# Fitting a helical minibinder to ScpB

How can a small protein cover a surface that is partly oily and partly charged? This site on SMC-Scp complex subunit ScpB, from Candidatus Niyogibacteria, posed that problem: leucines and phenylalanines lay alongside acidic and basic side chains, and the binder had two helices to match them with.

Target sequence: MNSLTKRIEAILFIHGEPVALERLVKILGIDITEIRKAAEELDQRLIDTALTLVWKGNDLQLVTRPALSKDVEVLVKEEMSKEISRASSETLAIAAYRGPLTRAEIDYIRGVNSSYTLRNLLIRGLIERKTNPKDARTYIYQVSIDFLKFLGLAKLEELPEYAGFSDKLGQFLSDKPKEK

Starting binder: MEELLEEYDRLNDAIDETYEALRRLGGSDSEEARELRAELRELFAAQARAAFEIAQRREEERRQ

The two are predicted to dock like this:
């Protein structure tokens, strides 16, 4: 029988994003107290490894250690030398002109699910996210400072027609049907 | 809509090519890098415009 710590580790590894403790309860069918205890045991096991747990309130994420950030950045920059997908460039343009915004708002403008695209852009360091101040269960996304530097911009308002397109996208979002 | 989607694809190709060219200059501040940055900024503006027009037309079709 695999230990609870191994089961949690496997889920966090495959998922790759923060996972709420309540979601782990539903997936594993195990009490939240036992899951928290097992997560703390996992944290101890990771001390001498390249990985660590990050606790964001009641969310848990398996990440590489900060000491290895430069090695990870080299890999991300190497991946950035490859072609930018249509989905990535579309999402970057939207986030540059209307960020910060939620994934649901990006999806509404794009007409397709953006979860995979946003994950890849986060890994590449072209977009960043933070907890939504209006709803802590969601994230808001915006282009990164590295993206600004890459375009030679001190601020996004220097983009051509920034105010006009920001307003148009904002009006489009305000007309969004409130069905979900 | 078909013409708009074709333009959108062409813009994506241009962005990818310009991004790669600028990336290969390694953060240089040469005249070539500055020209590519200016071009890339204009391409992102054009793509934002196209994305908005596509989204607007999609919403209009949905309301029919």
């Amino acid at each position: 029988m695999n230990s609870l710590t191994k089961r949690i580790e496997a889920i966090l590894f495959i998922h790759g994003e923060p996972v709420a403790l309540e979601r782990l309860v539903k997936i594993l069918g195990i009490d939240i107290t036992e899951i928290r205890k097992a997560a703390e045991e996992l944290d101890q096991r990771l001390i001498d490894t390249a990985l660590t747990l990050v606790w964001k309130g009641n969310d848990l994420q398996l990440v590489t250690r900060p000491a290895l950030s430069k090695d990870v950045e080299v890999l991300v920059k190497e991946e950035m030398s490859k072609e930018i997908s249509r989905a990535s460039s579309e999402t970057l343009a939207i986030a540059a002109y209307r960020g910060p915004l939620t994934r649901a708002e990006i999806d509404y403008i794009r007409g397709v699910n953006s979860s995979y695209t946003l994950r890849n852009l986060l890994i590449r360091g072209l977009i960043e996210r933070k907890t939504n101040p209006k709803d802590a269960r969601t994230y808001i996304y915006q282009v990164s400072i590295d993206f600004l530097k890459f375009l030679g911009l001190a601020k996004l308002e220097e983009l051509p027609e920034y105010a006009g397109f920001s307003d148009k996208l904002g009006q489009f979002l305000s007309d969004k049907p409130k069905e979900k | 809509m078909e013409e708009l989607l074709e333009e959108y694809d062409r813009l994506n190709d241009a962005i990818d090519e310009t991004y790669e060219a600028l990336r290969r200059l390694g953060g240089s501040d040469s005249e070539e890098a500055r020209e590519l940055r200016a071009e890339l900024r204009e391409l992102f503006a054009a793509q934002a415009r196209a994305a908005f027009e596509i989204a607007q037309r999609r919403e209009e079709e949905r309301r029919q």

All structures and effects described here were computed predictions of the interface, and none was measured. Each step edited the binder, starting from the best design so far and being compared with it.

## 1. R23K and F52M

With R23K and F52M, predicted binding was essentially unchanged. K23 kept the contact with target F150 but lost S81. M52 lay against target K168 and L169, as phenylalanine had, and added F165, suggesting that a flexible nonpolar chain could replace the ring. Neither edit was kept.

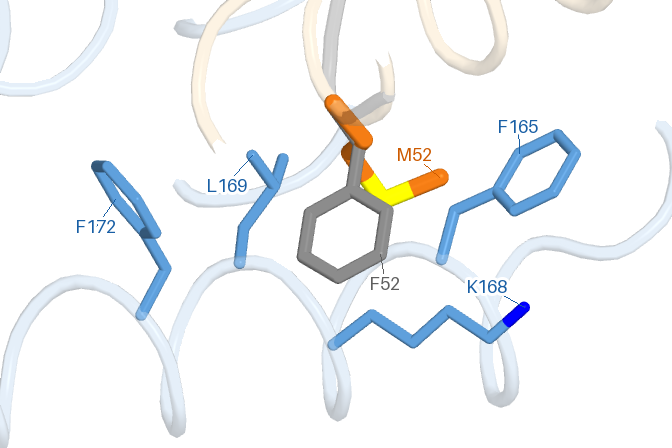
F52M near target F165, K168, L169 and F172, with the old side chain gray, the new one orange and target residues blue. These views use one predicted model apiece and draw its polar contacts as dashes; the text goes by what most predictions agree on, which may be fewer bonds.

## 2. Y8R and F52Y

The pair Y8R and F52Y ranked far better, and both were carried forward. In the first helix, R8 only grazed target E90, giving up tyrosine's hydrogen bond there and its contact with R86. In the second, Y52 still rested on target K168 and L169. A new salt bridge from binder D13 to target R86 may have helped, but neither edit could be credited alone.

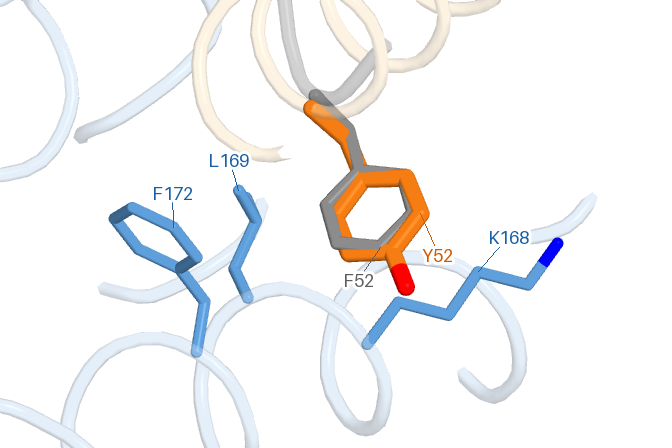
F52Y beside target K168, L169 and F172.

## 3. R41L and F44L

R41L with F44L left predicted binding about level, and neither was adopted. L41 lost the hydrogen bond to the backbone of target L151 and the contact with L159, but lay against L151, L153 and P160. L44 retained target A93, F147 and L151 while losing L92. Leucine apparently covered enough of this oily surface.

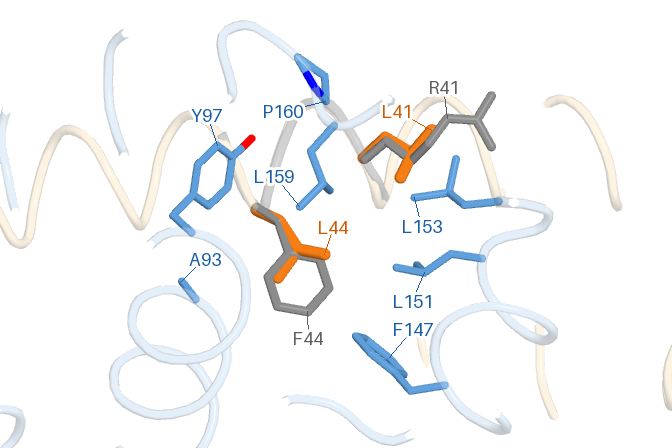
R41L and F44L among target A93, F147, L151, L153 and P160.

## 4. N12W and R37M

N12W and R37M together scored below the best design so far. W12 traded hydrogen bonds with target S89 and the R86 backbone for one with the S85 backbone. M37 touched target L151 and G152 but could not donate arginine's hydrogen bond to the F150 backbone. Either change could have been responsible.

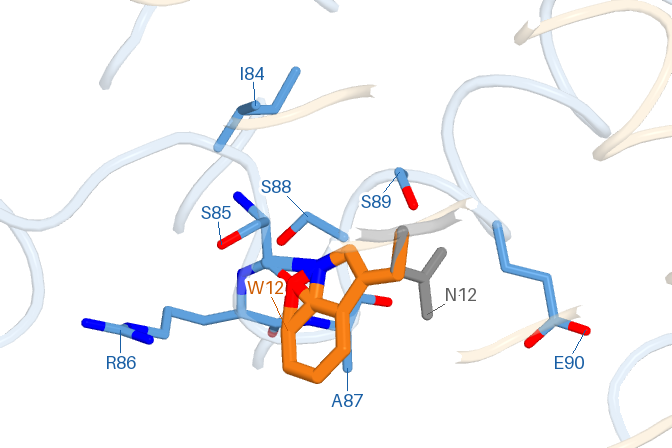
N12W beside target S85, R86, S89 and E90.

## 5. R58Y

On its own, R58Y was expected to reduce affinity. Near the end of the second helix, arginine had hydrogen-bonded to the backbone of target Y108 and I109 and touched G111; tyrosine merely brushed R110. Exposed backbone carbonyls suit a long, flexible donor, which probably explained the loss.

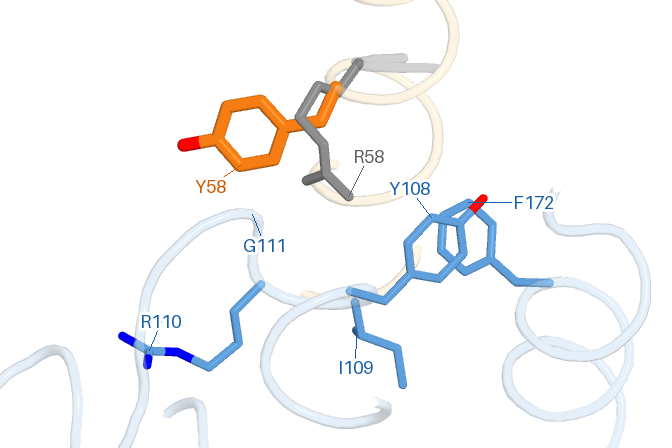
R58Y near target Y108, I109, R110 and G111.

## 6. Y19W

Y19W improved predicted binding and was kept. Tyrosine, on the first helix, had contacted target I84, L126 and F150. Tryptophan preserved these and reached M80 and F147 as well, so its larger ring plausibly filled this hydrophobic patch more completely.

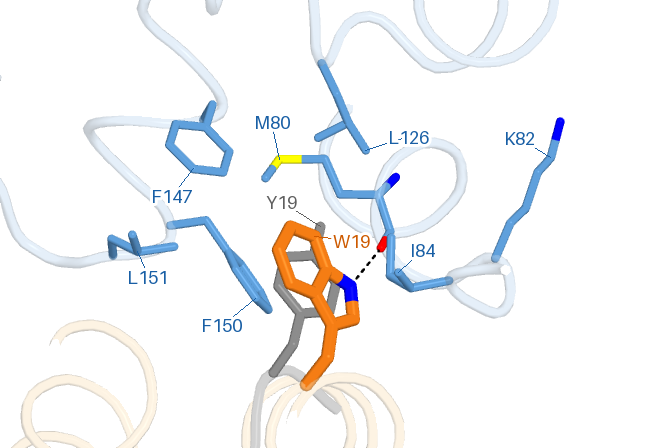
Y19W among target M80, I84, L126, F147 and F150.

## 7. D9E and N12E

D9E combined with N12E came out far behind in the prediction. E9 lost aspartate's salt bridge to target R86. E12 gave up asparagine's hydrogen bonds and only skimmed target S89 and E90, and the binder moved on the target. Lengthening one acid and placing another near E90 may both have hurt.

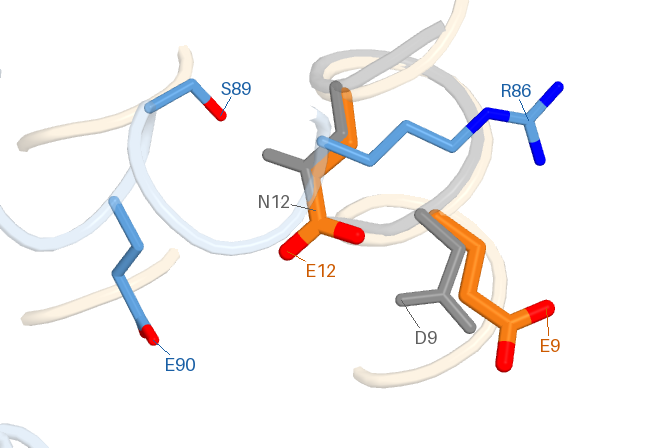
D9E and N12E near target R86, S89 and E90.

## 8. N12S and E42Q

N12S and E42Q ranked better, and both joined the best design so far. S12 still touched target R86, though without asparagine's hydrogen bonds. Q42 sat against target P160 as glutamate had, minus the charge. The contacts did not explain the gain, but those hydrogen bonds were evidently dispensable in the model.

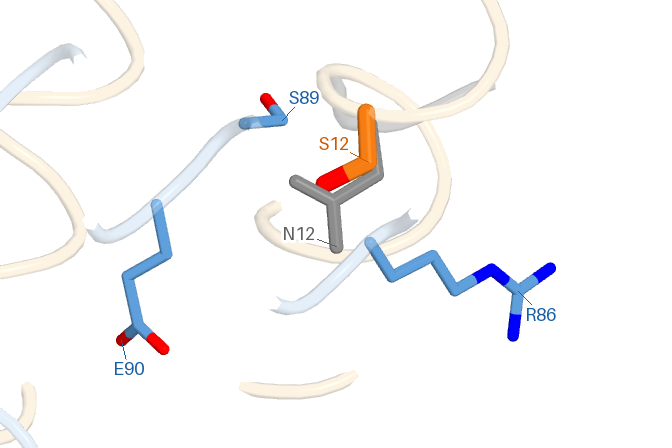
N12S beside target R86, S89 and E90.

## 9. L22Y and A55L

Predicted binding was reduced by L22Y with A55L. Y22 added a hydrogen bond to the backbone of target F150, and L55 added target Y108 to its contacts with I109 and F172. Meanwhile, binder R23, R37 and L40 all lost their interactions with F150. The larger side chains may have displaced useful neighbours.

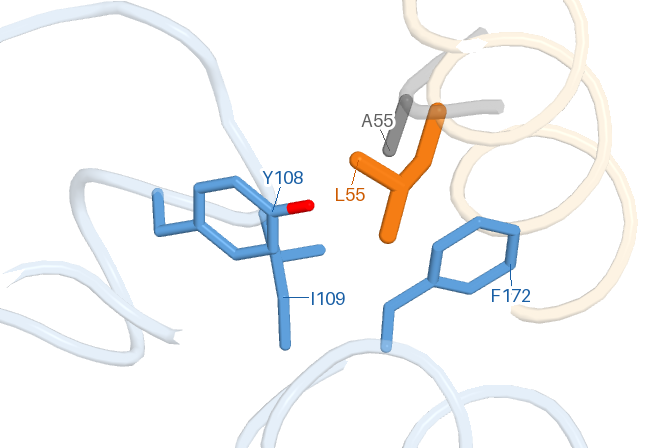
A55L against target Y108, I109 and F172.

## 10. R37M and F44V

R37M paired with F44V ranked worse. M37 again lacked the hydrogen bond to the target F150 backbone. V44 reached only target A93, whereas phenylalanine had also covered L92, F147 and L151. Valine was probably too short where leucine had sufficed, although the two edits could not be separated.

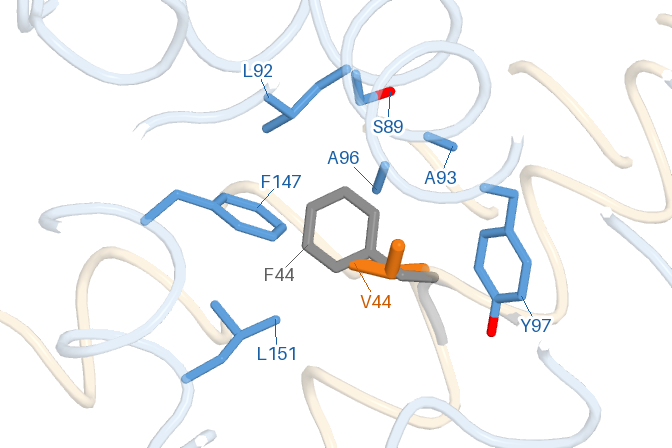
F44V facing target L92, A93, F147 and L151.

## 11. L40I

L40I made no appreciable difference to predicted binding and was not retained. Isoleucine stayed against target L151 but lost F150, while neighbouring binder R41 gained a hydrogen bond to the target G152 backbone. The position seemed to tolerate a differently branched chain of equal size.

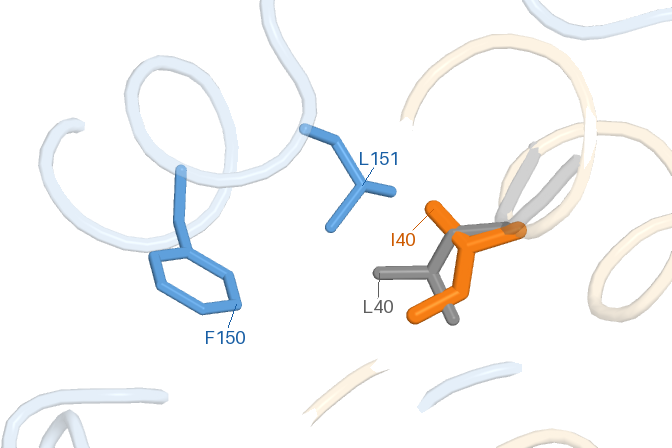
L40I beside target F150 and L151.

## 12. L40Y and A51E

L40Y and A51E scored far below the best design so far. Y40 lost target F150, and binder R41 and F44 no longer nestled against target L151. E51 kept alanine's contact with target I94 but brought a negative charge up to E90. Crowding and repulsion were both plausible causes.

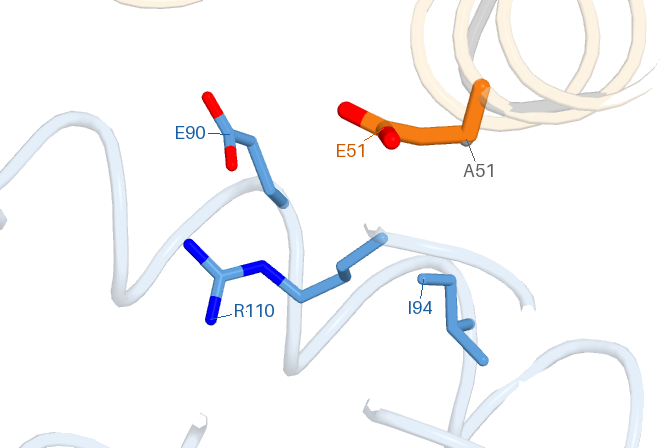
A51E near target E90, I94 and R110.

## 13. D16E and E59S

D16E with E59S was expected to reduce affinity sharply. D16, despite lying near the acidic target E83, had hydrogen-bonded to the I84 backbone; E59 had rested on target Y108 and F172. Neither replacement held a lasting contact, suggesting that side-chain length mattered at one or both positions.

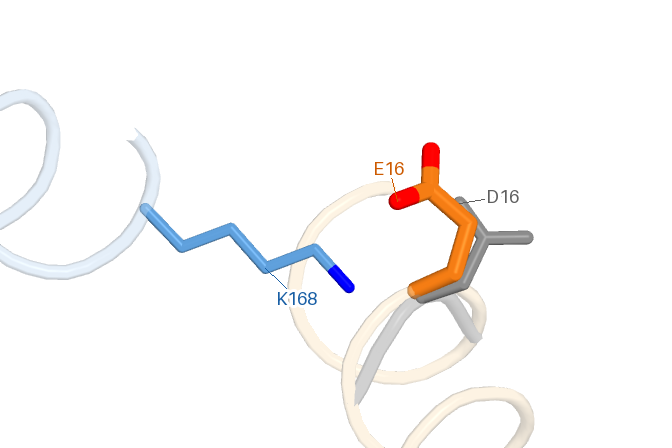
D16E with target K168 drawn, and the old binder overlaid on the new pose.

## 14. Y52F and R58E

The design carrying Y52F and R58E ranked far worse. The binder settled differently, with F52 meeting target S89 and L92 instead of K168, L169 and F172. E58 lost arginine's backbone hydrogen bonds, which a carboxylate cannot donate. Since phenylalanine had occupied the original patch in the starting design, R58E was the likelier cause.

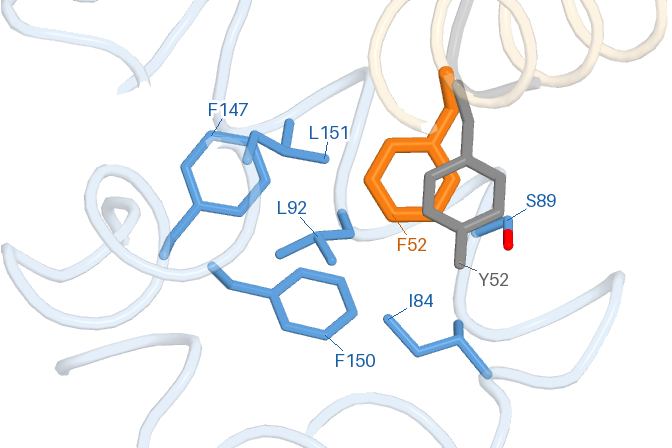
Y52F near target I84, S89, L92 and F147, with the old binder overlaid on the new pose.

## 15. R23Y and R49S

After R23Y and R49S, predicted binding stayed about the same, and both were left out. Y23 touched target S81 and F150 just as arginine had, and S49 remained against target F165. Neither contact appeared to need a positive charge.

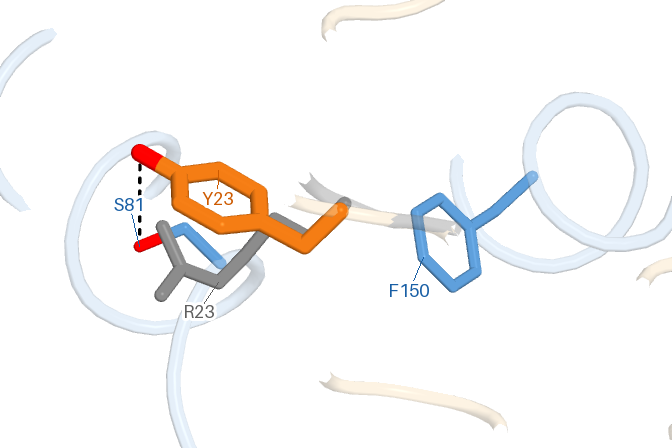
R23Y beside target S81 and F150.

## 16. Y52R

Y52R scored roughly level with the best design so far and was not adopted. Arginine lost target F172 but stayed against K168 and L169, presumably through its aliphatic stem. An aromatic ring therefore seemed optional here.

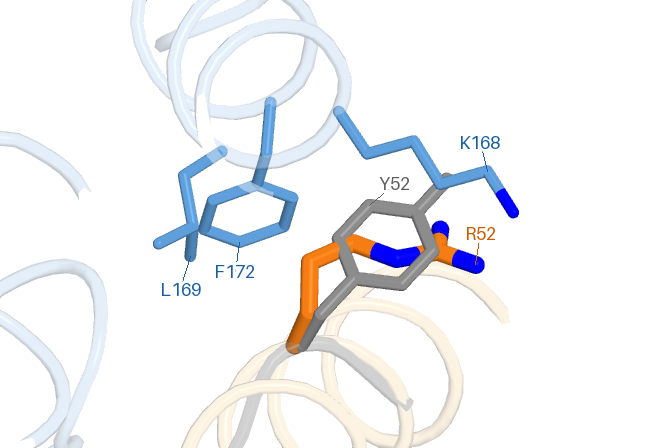
Y52R beside target K168, L169 and F172.

## 17. S12Y and Q47R

S12Y together with Q47R came out behind in the prediction. R47 reproduced glutamine's contacts with target S89, E90 and A93. Y12 added target S85, but binder D16 lost its hydrogen bond to the target I84 backbone. As with tryptophan earlier, bulk at position 12 may have interfered, though neither ring was tested alone.

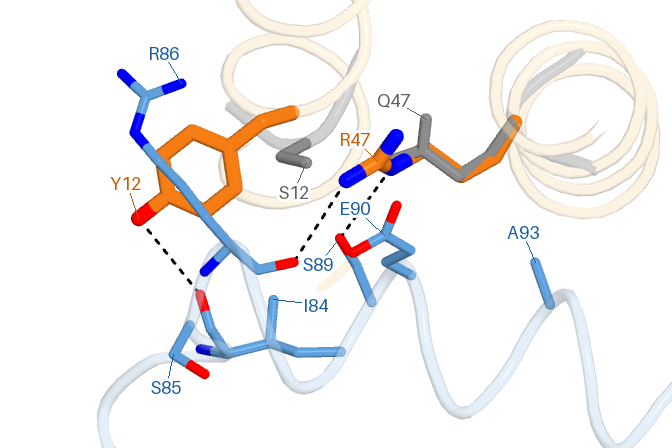
S12Y and Q47R near target I84, S85, R86, S89, E90 and A93.

## The resulting design

The best design overall came from step 8 and carried Y8R, N12S, Y19W, E42Q and F52Y. It ranked far better than the start, with a confidently predicted interface.

Final binder: MEELLEERDRLSDAIDETWEALRRLGGSDSEEARELRAELRQLFAAQARAAYEIAQRREEERRQ

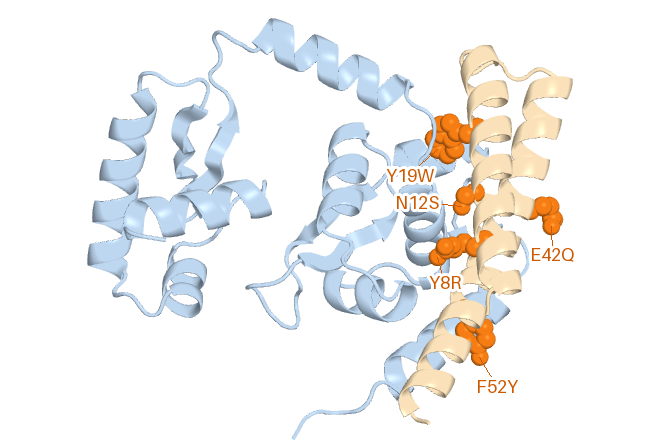
The whole final complex, with the target pale blue, the binder pale orange and the side chains that differ from the start as orange spheres.

## What this target wants

The predictions favored a hydrophobic centre around target F147, F150 and L151, covered by binder W19, L22, L40 and F44. Tryptophan at 19 was the only gain traced to a single edit. Leucine or isoleucine suited 40, and phenylalanine or leucine suited 44.

Around that centre, they favored arginine at binder 58 to bond with the backbone of target Y108 and I109. Paired edits gave less certain support for R37 at the target F150 backbone, D9 at R86, D16 at I84, E59 against Y108 and F172, and a small polar residue at 12. Binder positions 23, 41, 49 and 52 were more forgiving.

The predictions argued against replacing R58 and, with the same caveat about pairs, against added bulk at binder 12, 22, 40 or 55, valine at 44, and new acids near target E90.